User: The target is a sensor histidine kinase from Peribacillus, possibly just one domain of it.

Target sequence: MQDETTEIIEALRHLSWELRPSVLDDLGLLPAIRSLLVQFSEHHHIKVHFDCYLNYRLNTNKEITIYRIIQEALTNIRKYAQTEDATVTIREIEEEVHVEIEDKGKGFNVEKVTRGVGLFSMEERARASGGNLILHSGEGKGTKVILRMPL

Starting minibinder: QEAERHLFFLFLGARDLDEAEARRLAREHAREYDLSGPLTVTYRDRRGRLRRAPFTVRARVRQ

Modelled complex:
Amino acid sequence: MQDETTEIIEALRHLSWELRPSVLDDLGLLPAIRSLLVQFSEHHHIKVHFDCYLNYRLNTNKEITIYRIIQEALTNIRKYAQTEDATVTIREIEEEVHVEIEDKGKGFNVEKVTRGVGLFSMEERARASGGNLILHSGEGKGTKVILRMPL
Amino acid sequence: QEAERHLFFLFLGARDLDEAEARRLAREHAREYDLSGPLTVTYRDRRGRLRRAPFTVRARVRQ
């Protein structure tokens, strides 16, 4: 009984991680990201500076993509960066939305990037939204994740 | 040398790239983000495989 209940709860939790958060649908991207960042900062003692320069809603798929890319990038910062600060910026530049997640932590080398940072998941999400994902990193140089999507 | 300590890794989410396209896009992105020195681009080729190509961006001369 207890073991089966625990397995069911864990399966539902895993499924809900893949599902769209209702806050995003109800309140929009900005409140959803702020809630995510508050939780992240409280649990991991990393201050995240957040600037959003959009004043309009995007279509649902683009908003979900942005939310999930930020979520995955923050997970990587927690796991690998060894840093106290991060920055998340969302802007419109020349009819694209640019999302940047940056840390000044210890960064990656090529071997770590190809095996350990959820690159496939982030790349597939970006591609599915019609966008591109770029990652800048080097040992001792921090990491920047950049999502670019057409409006 | 000190230049190697500034090596950055760029990932491009586009698919079906060849090496020349990957370097061109990576060079454009490096200039946009003011990255210089020896760099490496990692990209997916037309068969979906991750490939790496070195390239160099010279530092800009300030006005």

Where do they meet?

Expert: Along a target strand, Asn132 to Ser137, and its neighbouring strands and helices. Residues numbered 100 or above are the target's here; the rest are the binder's. All structures and outcomes are computed, with no experiment behind them. Each trial modifies the incumbent, the best design so far.

User: Binder Ala14, in a loop, hydrogen-bonds through its backbone to target Asn132. What's the effect of Ala14Ile?

Expert: Strongly positive, as predicted, and it becomes the incumbent. Ile14 packs against Asn132 and the binder shifts, bringing Phe9 against Leu135 and Phe11 against Glu123. The larger side chain may help seat the adjoining strand.

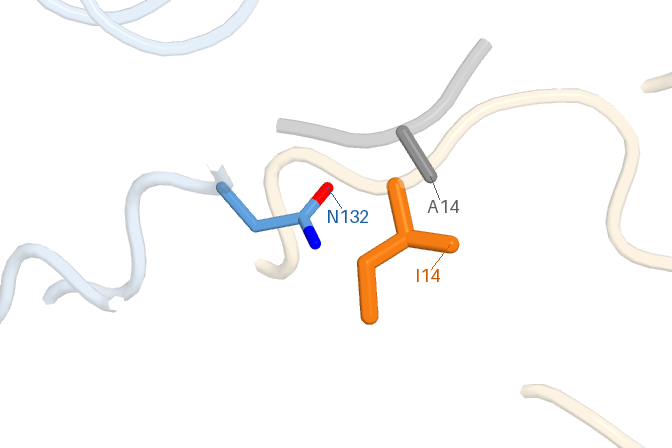
Ala14Ile beside Asn132, with the old side chain gray, the new orange and target residues blue. Here and below, any dashes link polar atoms that lie close in one sampled model; the text counts only contacts that most of the models share.

User: Phe8, on the binder's first strand, touches His136, Ser137 and Lys141. Tyr33, on its helix, hydrogen-bonds to Glu100 and touches His136, Lys144 and Ile146. How does Phe8Asn/Tyr33Phe fare?

Expert: Far worse in the prediction. Asn8 contacts Gly138 and Glu139 instead, while Phe33 loses Glu100. Either the missing ring at 8 or the missing hydroxyl at 33 could be responsible.

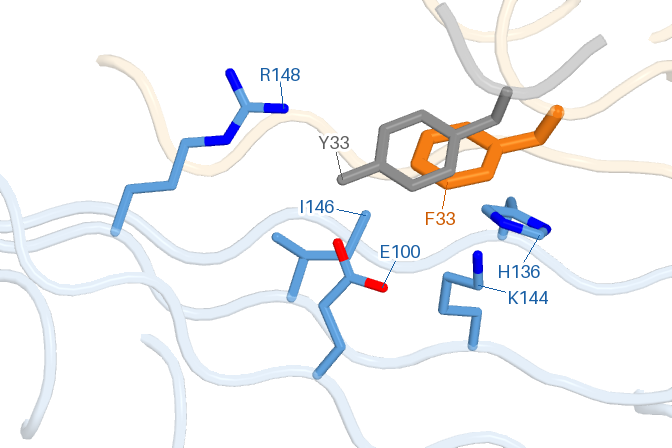
Tyr33Phe among target Glu100, His136, Lys144 and Ile146.

User: Strand residue Phe11 lies against Leu119 and Glu123 and pairs backbones with Leu135. Would you keep Phe11Ala/Tyr33His, which also changes Glu100's partner?

Expert: Drop it; predicted binding suffers greatly. No reliable arrangement emerges, perhaps because shrinking both aromatics removes too much packing.

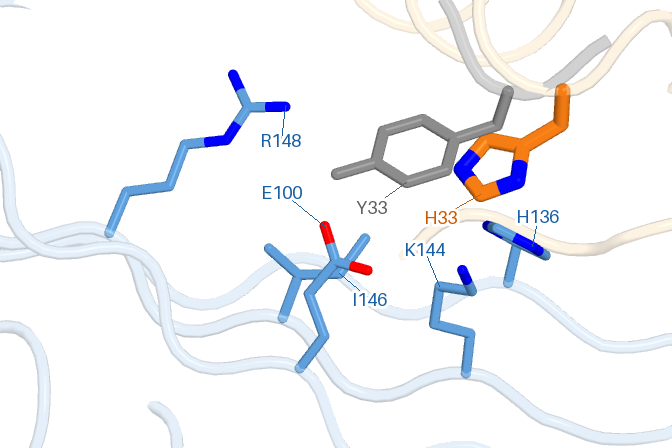
Tyr33His near target Glu100 and His136, overlaid on the earlier pose.

User: Phe9 touches Val110, Val113 and Leu135 and pairs backbones with Ser137. How would Phe8Met/Phe9Leu change the interaction?

Expert: It is expected to weaken it sharply. The strand appears to slip by one residue: Met8 takes over the Ser137 pairing, Leu9 meets His136, and Phe11 leaves Leu119 and Glu123 for Ile134. The rings may help hold the strand in register.

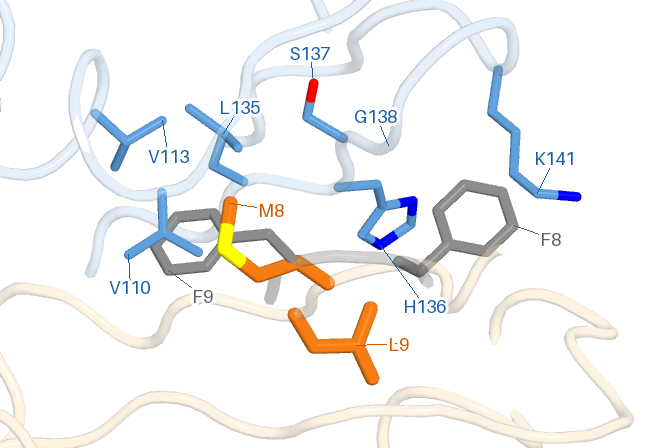
Phe8Met/Phe9Leu near target Val110, His136 and Ser137.

User: Does Phe8Tyr alone, at the ring touching His136 and Lys141, make a better or worse binder?

Expert: A far worse one, computationally, with no dependable placement. The added hydroxyl may fit poorly, but there are no contacts to show why.

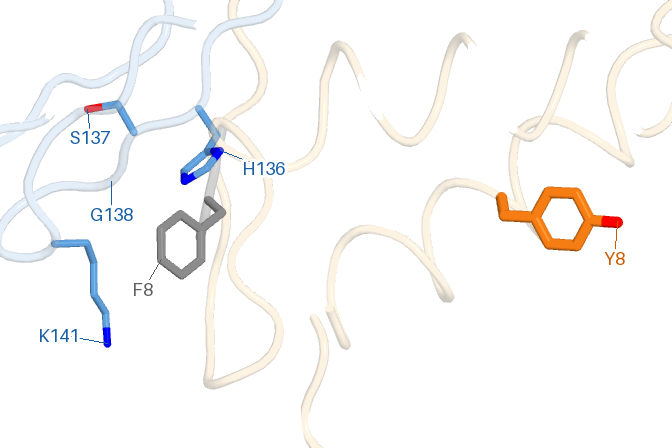
Phe8Tyr near target His136 and Lys141, overlaid on the earlier pose.

User: Helix residue Glu32, next to Tyr33, forms a salt bridge with Arg148. What's the effect of Glu32Met/Tyr33Leu?

Expert: Strongly negative in the model, which cannot place the binder confidently. Nonpolar side chains probably suit Arg148 and Glu100 poorly, though neither replacement is isolated.

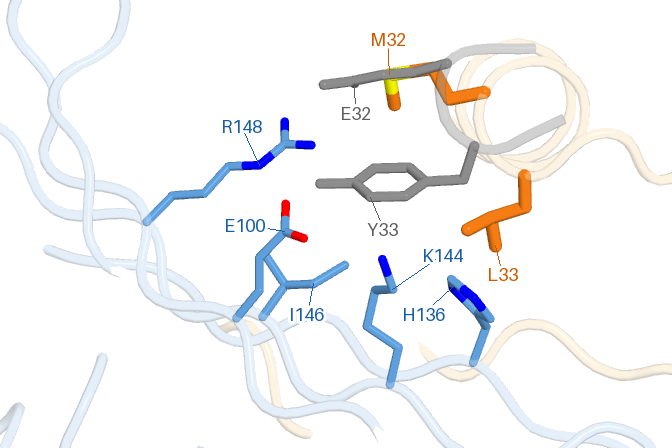
Glu32Met/Tyr33Leu near target Glu100 and Arg148, overlaid on the earlier pose.

User: Loop residue His6 touches Lys141, and strand residue Leu12 touches Ile134. How does His6Glu/Leu12Arg fare?

Expert: Much worse by prediction, with the docking uncertain. A charge against hydrophobic Ile134 is a plausible cause, but Glu6 may contribute.

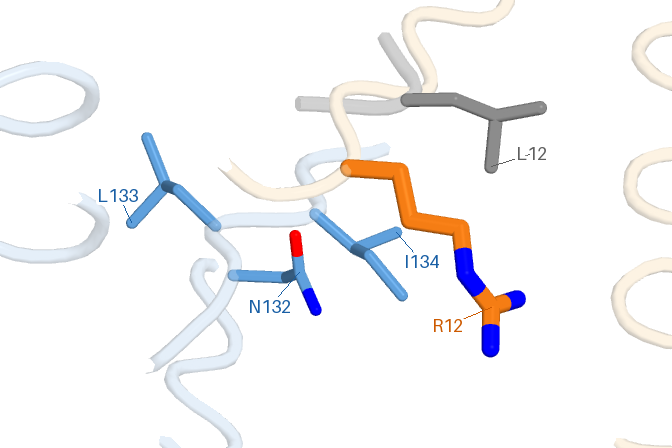
Leu12Arg near target Ile134, overlaid on the earlier pose.

User: Phe8 still rests on His136, and Phe9 on Val110. Keep or drop Phe8Trp/Phe9Tyr?

Expert: Keep it as the incumbent; modelled binding improves. Trp8 retains the old contacts and adds Gly138. Tyr9 keeps Val110 and the Ser137 pairing, trading Val113 and Leu135 for Asn109. Nearby, Leu10 gains His136 and Phe11 gains Val110. Together, the larger aromatics may cover this surface better.

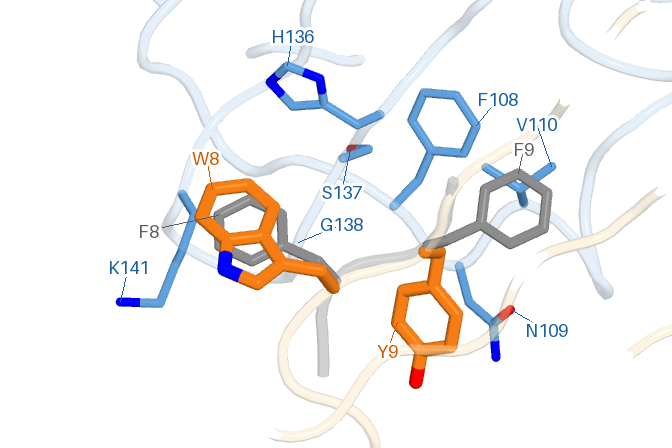
Phe8Trp/Phe9Tyr among target Asn109, Val110, His136 and Gly138.

User: Strand residue Gly13 pairs backbones with Leu133. How would Gly13Leu change the interaction?

Expert: It would weaken it greatly, the prediction says, leaving no well-defined complex. There may be no room for a bulky side chain, or the backbone may need glycine's flexibility.

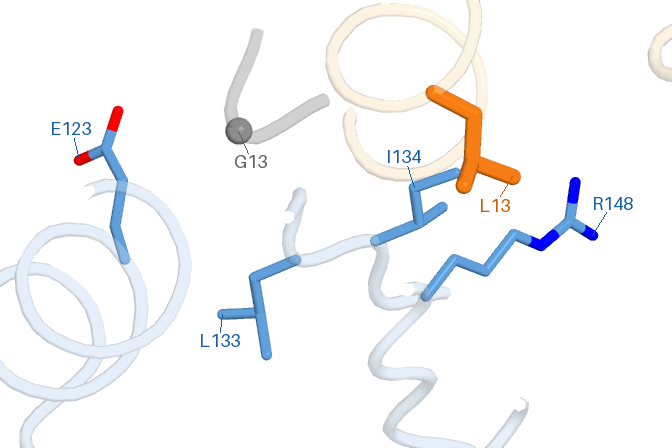
Gly13Leu near target Glu123 and Leu133, overlaid on the earlier pose.

User: Loop residue Leu7 touches Lys141, and strand residue Leu10 touches His136. Is Leu7Asp/Leu10Ile a better or worse binder?

Expert: A better one by prediction, and the new incumbent. Asp7 forms a salt bridge with Lys141, Ile10 only grazes the target strand, and binder Thr40 gains a hydrogen bond to Glu111. Charge pairing plausibly helps, but the replacements cannot be credited separately.

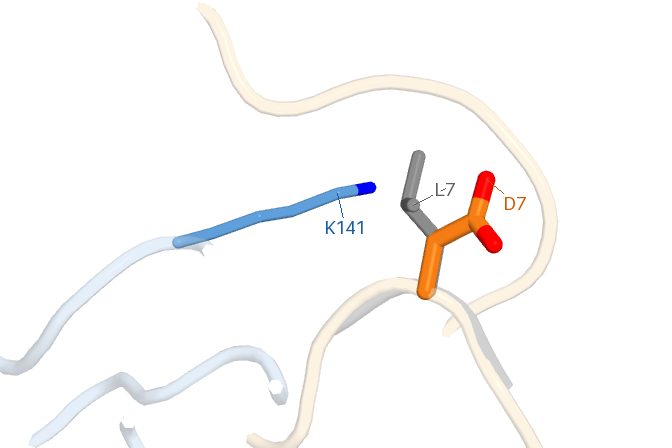
Leu7Asp beside target Lys141.

User: Helix residue His29 touches Ile134 and hydrogen-bonds to His136. What's the effect of His29Ile?

Expert: Neutral in the model, so the incumbent stays. Ile29 keeps Ile134, while the hydrogen bond and Trp8's contact with His136 disappear. Nonpolar packing seems sufficient here.

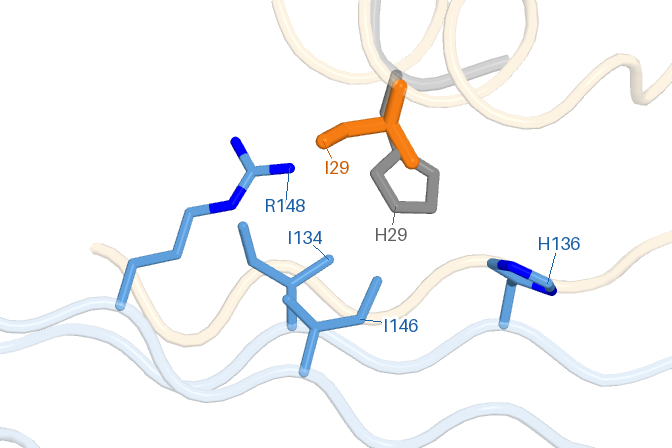
His29Ile near target Ile134 and His136.

User: Tyr9 lies against Asn109 and Val110, and loop residue Leu35 against His136. How does Tyr9Leu/Leu35Ser fare?

Expert: Far worse, as computed. Leu9 touches Val110 and Val113 and stays paired with Ser137; Ser35 hydrogen-bonds to His136. However, Phe11 loses Val110, and hydrogen bonds from His29 to His136 and Tyr33 to Arg148 vanish, suggesting that both strand and helix loosen.

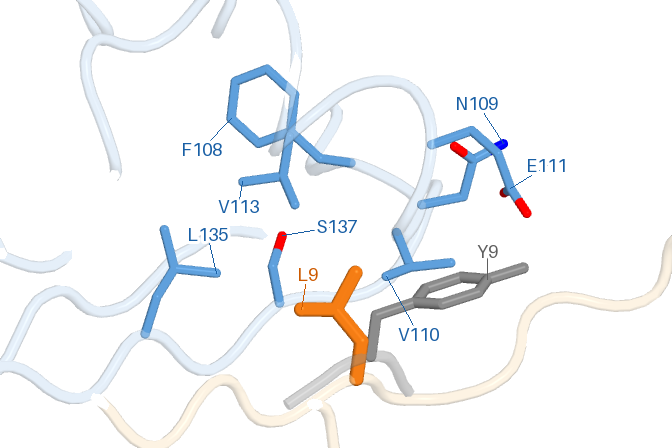
Tyr9Leu near target Asn109, Val110 and Val113.

User: Phe11 now touches Val110, Leu119 and Glu123, with Leu35 still on His136. Would you keep Phe11Ser/Leu35Val?

Expert: Drop it; predicted binding suffers. Val35 retains His136, and Ser11 keeps its backbone pairing and hydrogen-bonds to Glu123. That bond probably cannot repay the lost ring packing and the loss of binder Arg44's salt bridge to Glu123.

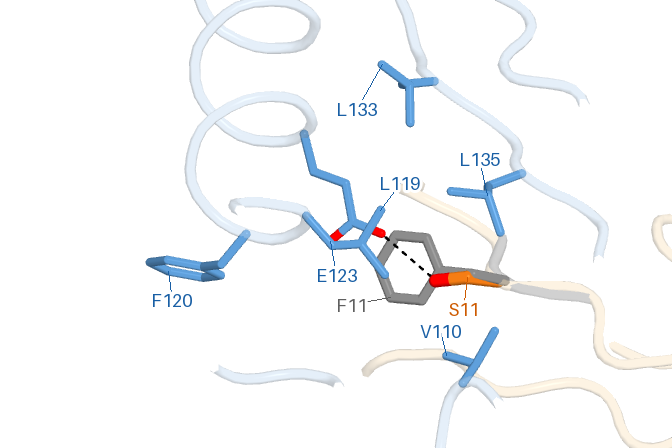
Phe11Ser near target Val110, Leu119 and Glu123.

User: Trp8 covers His136 through Gly138 plus Lys141, while Tyr33 hydrogen-bonds to Glu100 and Arg148. How would Trp8Phe/Tyr33Val change the interaction?

Expert: It is predicted to weaken it severely, with no trustworthy placement. Earlier incumbents accommodate Phe8, so I suspect valine's short reach, though this trial doesn't isolate it.

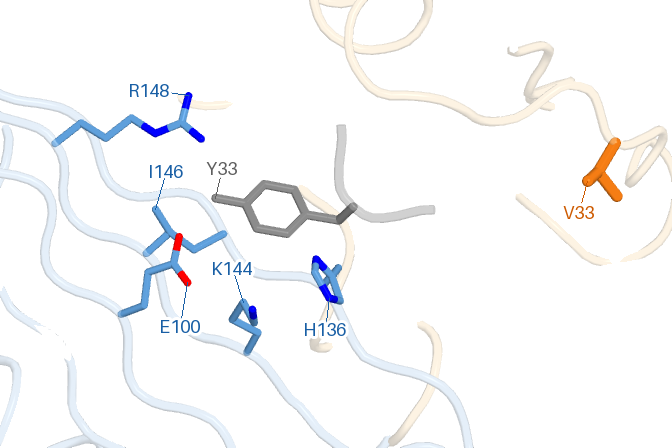
Tyr33Val near target Glu100 and Arg148, overlaid on the earlier pose.

User: Ile10 skims Ile134 through His136, and Leu35 touches His136. Does Ile10Tyr/Leu35Asp make a better or worse binder?

Expert: A much worse one in the model. Tyr10 meets His136, but Asp35 hardly reaches it, Trp8 loses it and His29 no longer hydrogen-bonds to it. Added bulk, added charge or both may disturb the packing around this histidine.

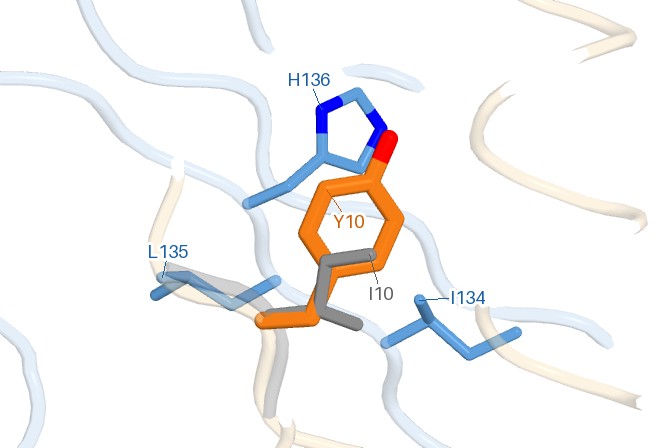
Ile10Tyr beside target Ile134, Leu135 and His136.

User: Loop residue Arg5 has no lasting target contact; Arg44, on the second strand, bridges to Glu123. What's the effect of Arg5His/Arg44Lys?

Expert: Neutral by prediction, leaving the incumbent unchanged. His5 likewise finds no steady partner, while Lys44 keeps the salt bridge and touches Phe120. Either positive side chain seems to serve.

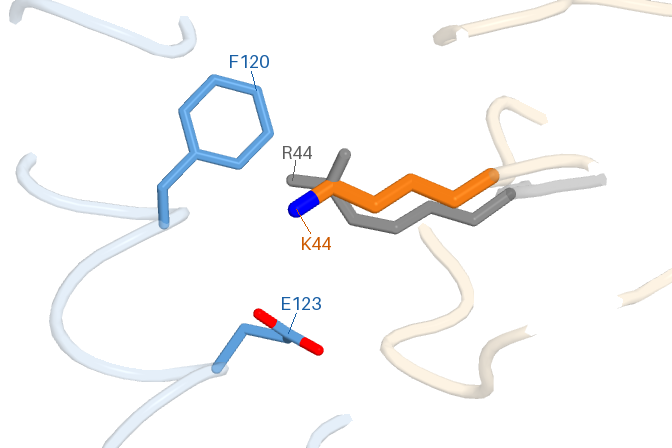
Arg44Lys near target Phe120 and Glu123.

User: Asp7 pairs with the charge of Lys141. How does Asp7Glu fare?

Expert: About equally, as modelled, so Asp7 stays. Glu7 keeps the salt bridge and adds packing against Lys141, suggesting that charge matters more than length.

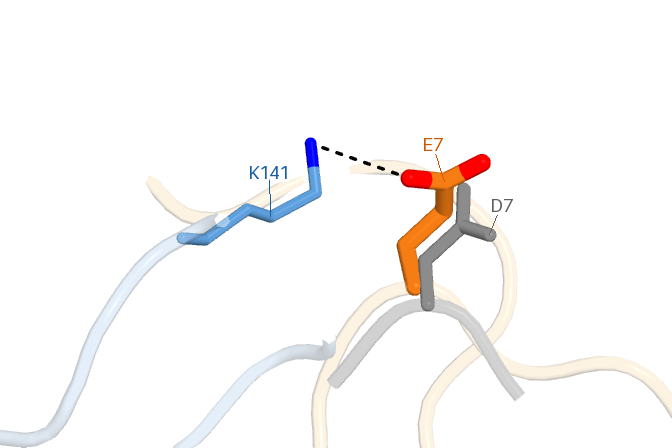
Asp7Glu beside target Lys141.

User: Phe11 and Arg44 both contact Glu123. Keep or drop Phe11Tyr/Arg44Lys?

Expert: Either way; predicted binding hardly shifts, and the incumbent stands. Tyr11 preserves the ring's contacts, adding Phe120 and a hydrogen bond to Glu123; Lys44 behaves as before. The new bond may merely offset the cost of taking a hydroxyl out of water.

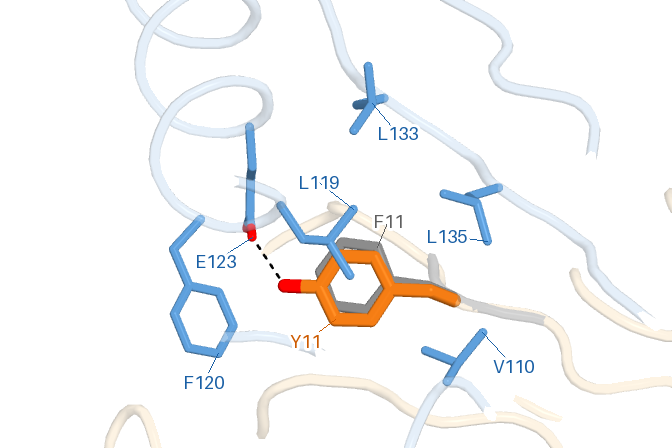
Phe11Tyr near target Leu119, Phe120 and Glu123.

User: Which design is best overall?

Expert: The one carrying Leu7Asp/Phe8Trp/Phe9Tyr/Leu10Ile/Ala14Ile. It is predicted to bind far better than the start, with a confidently modelled interface.

Final sequence: QEAERHDWYIFLGIRDLDEAEARRLAREHAREYDLSGPLTVTYRDRRGRLRRAPFTVRARVRQ

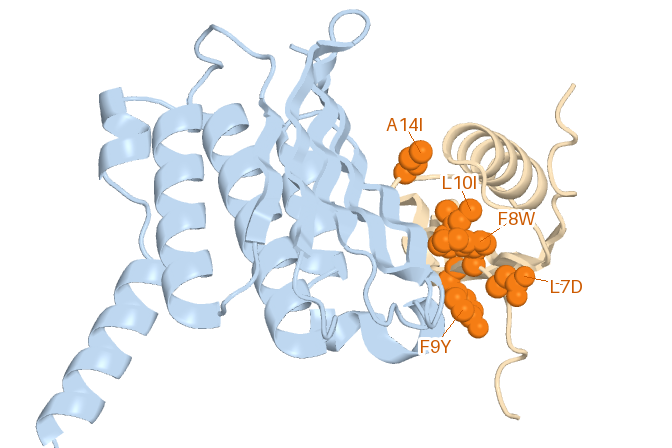
The final complex, with the target pale blue, the binder pale orange and side chains that differ from the start as orange spheres.

User: What does this target want from a binder?

Expert: The predictions favor a strand whose positions 9, 11 and 13 pair with the backbones of target Ser137, Leu135 and Leu133. They favor Trp8 together with Tyr9, phenylalanine or tyrosine at 11, glycine at 13, isoleucine at 14 and probably a hydrophobic residue at 12.

Around that strand, the best models place an acidic residue at 7 beside Lys141, a basic one at 44 beside Glu123, Glu32 beside Arg148, Tyr33 beside Glu100 and Leu35 against His136. Position 29 accepts histidine or isoleucine.

The predictions argue against tyrosine at 8, leucine at 13 and swapping the strand's aromatics for smaller, nonaromatic side chains. Every variant replacing Tyr33 or Leu35 also loses ground, always alongside another replacement, so retaining both is the cautious choice.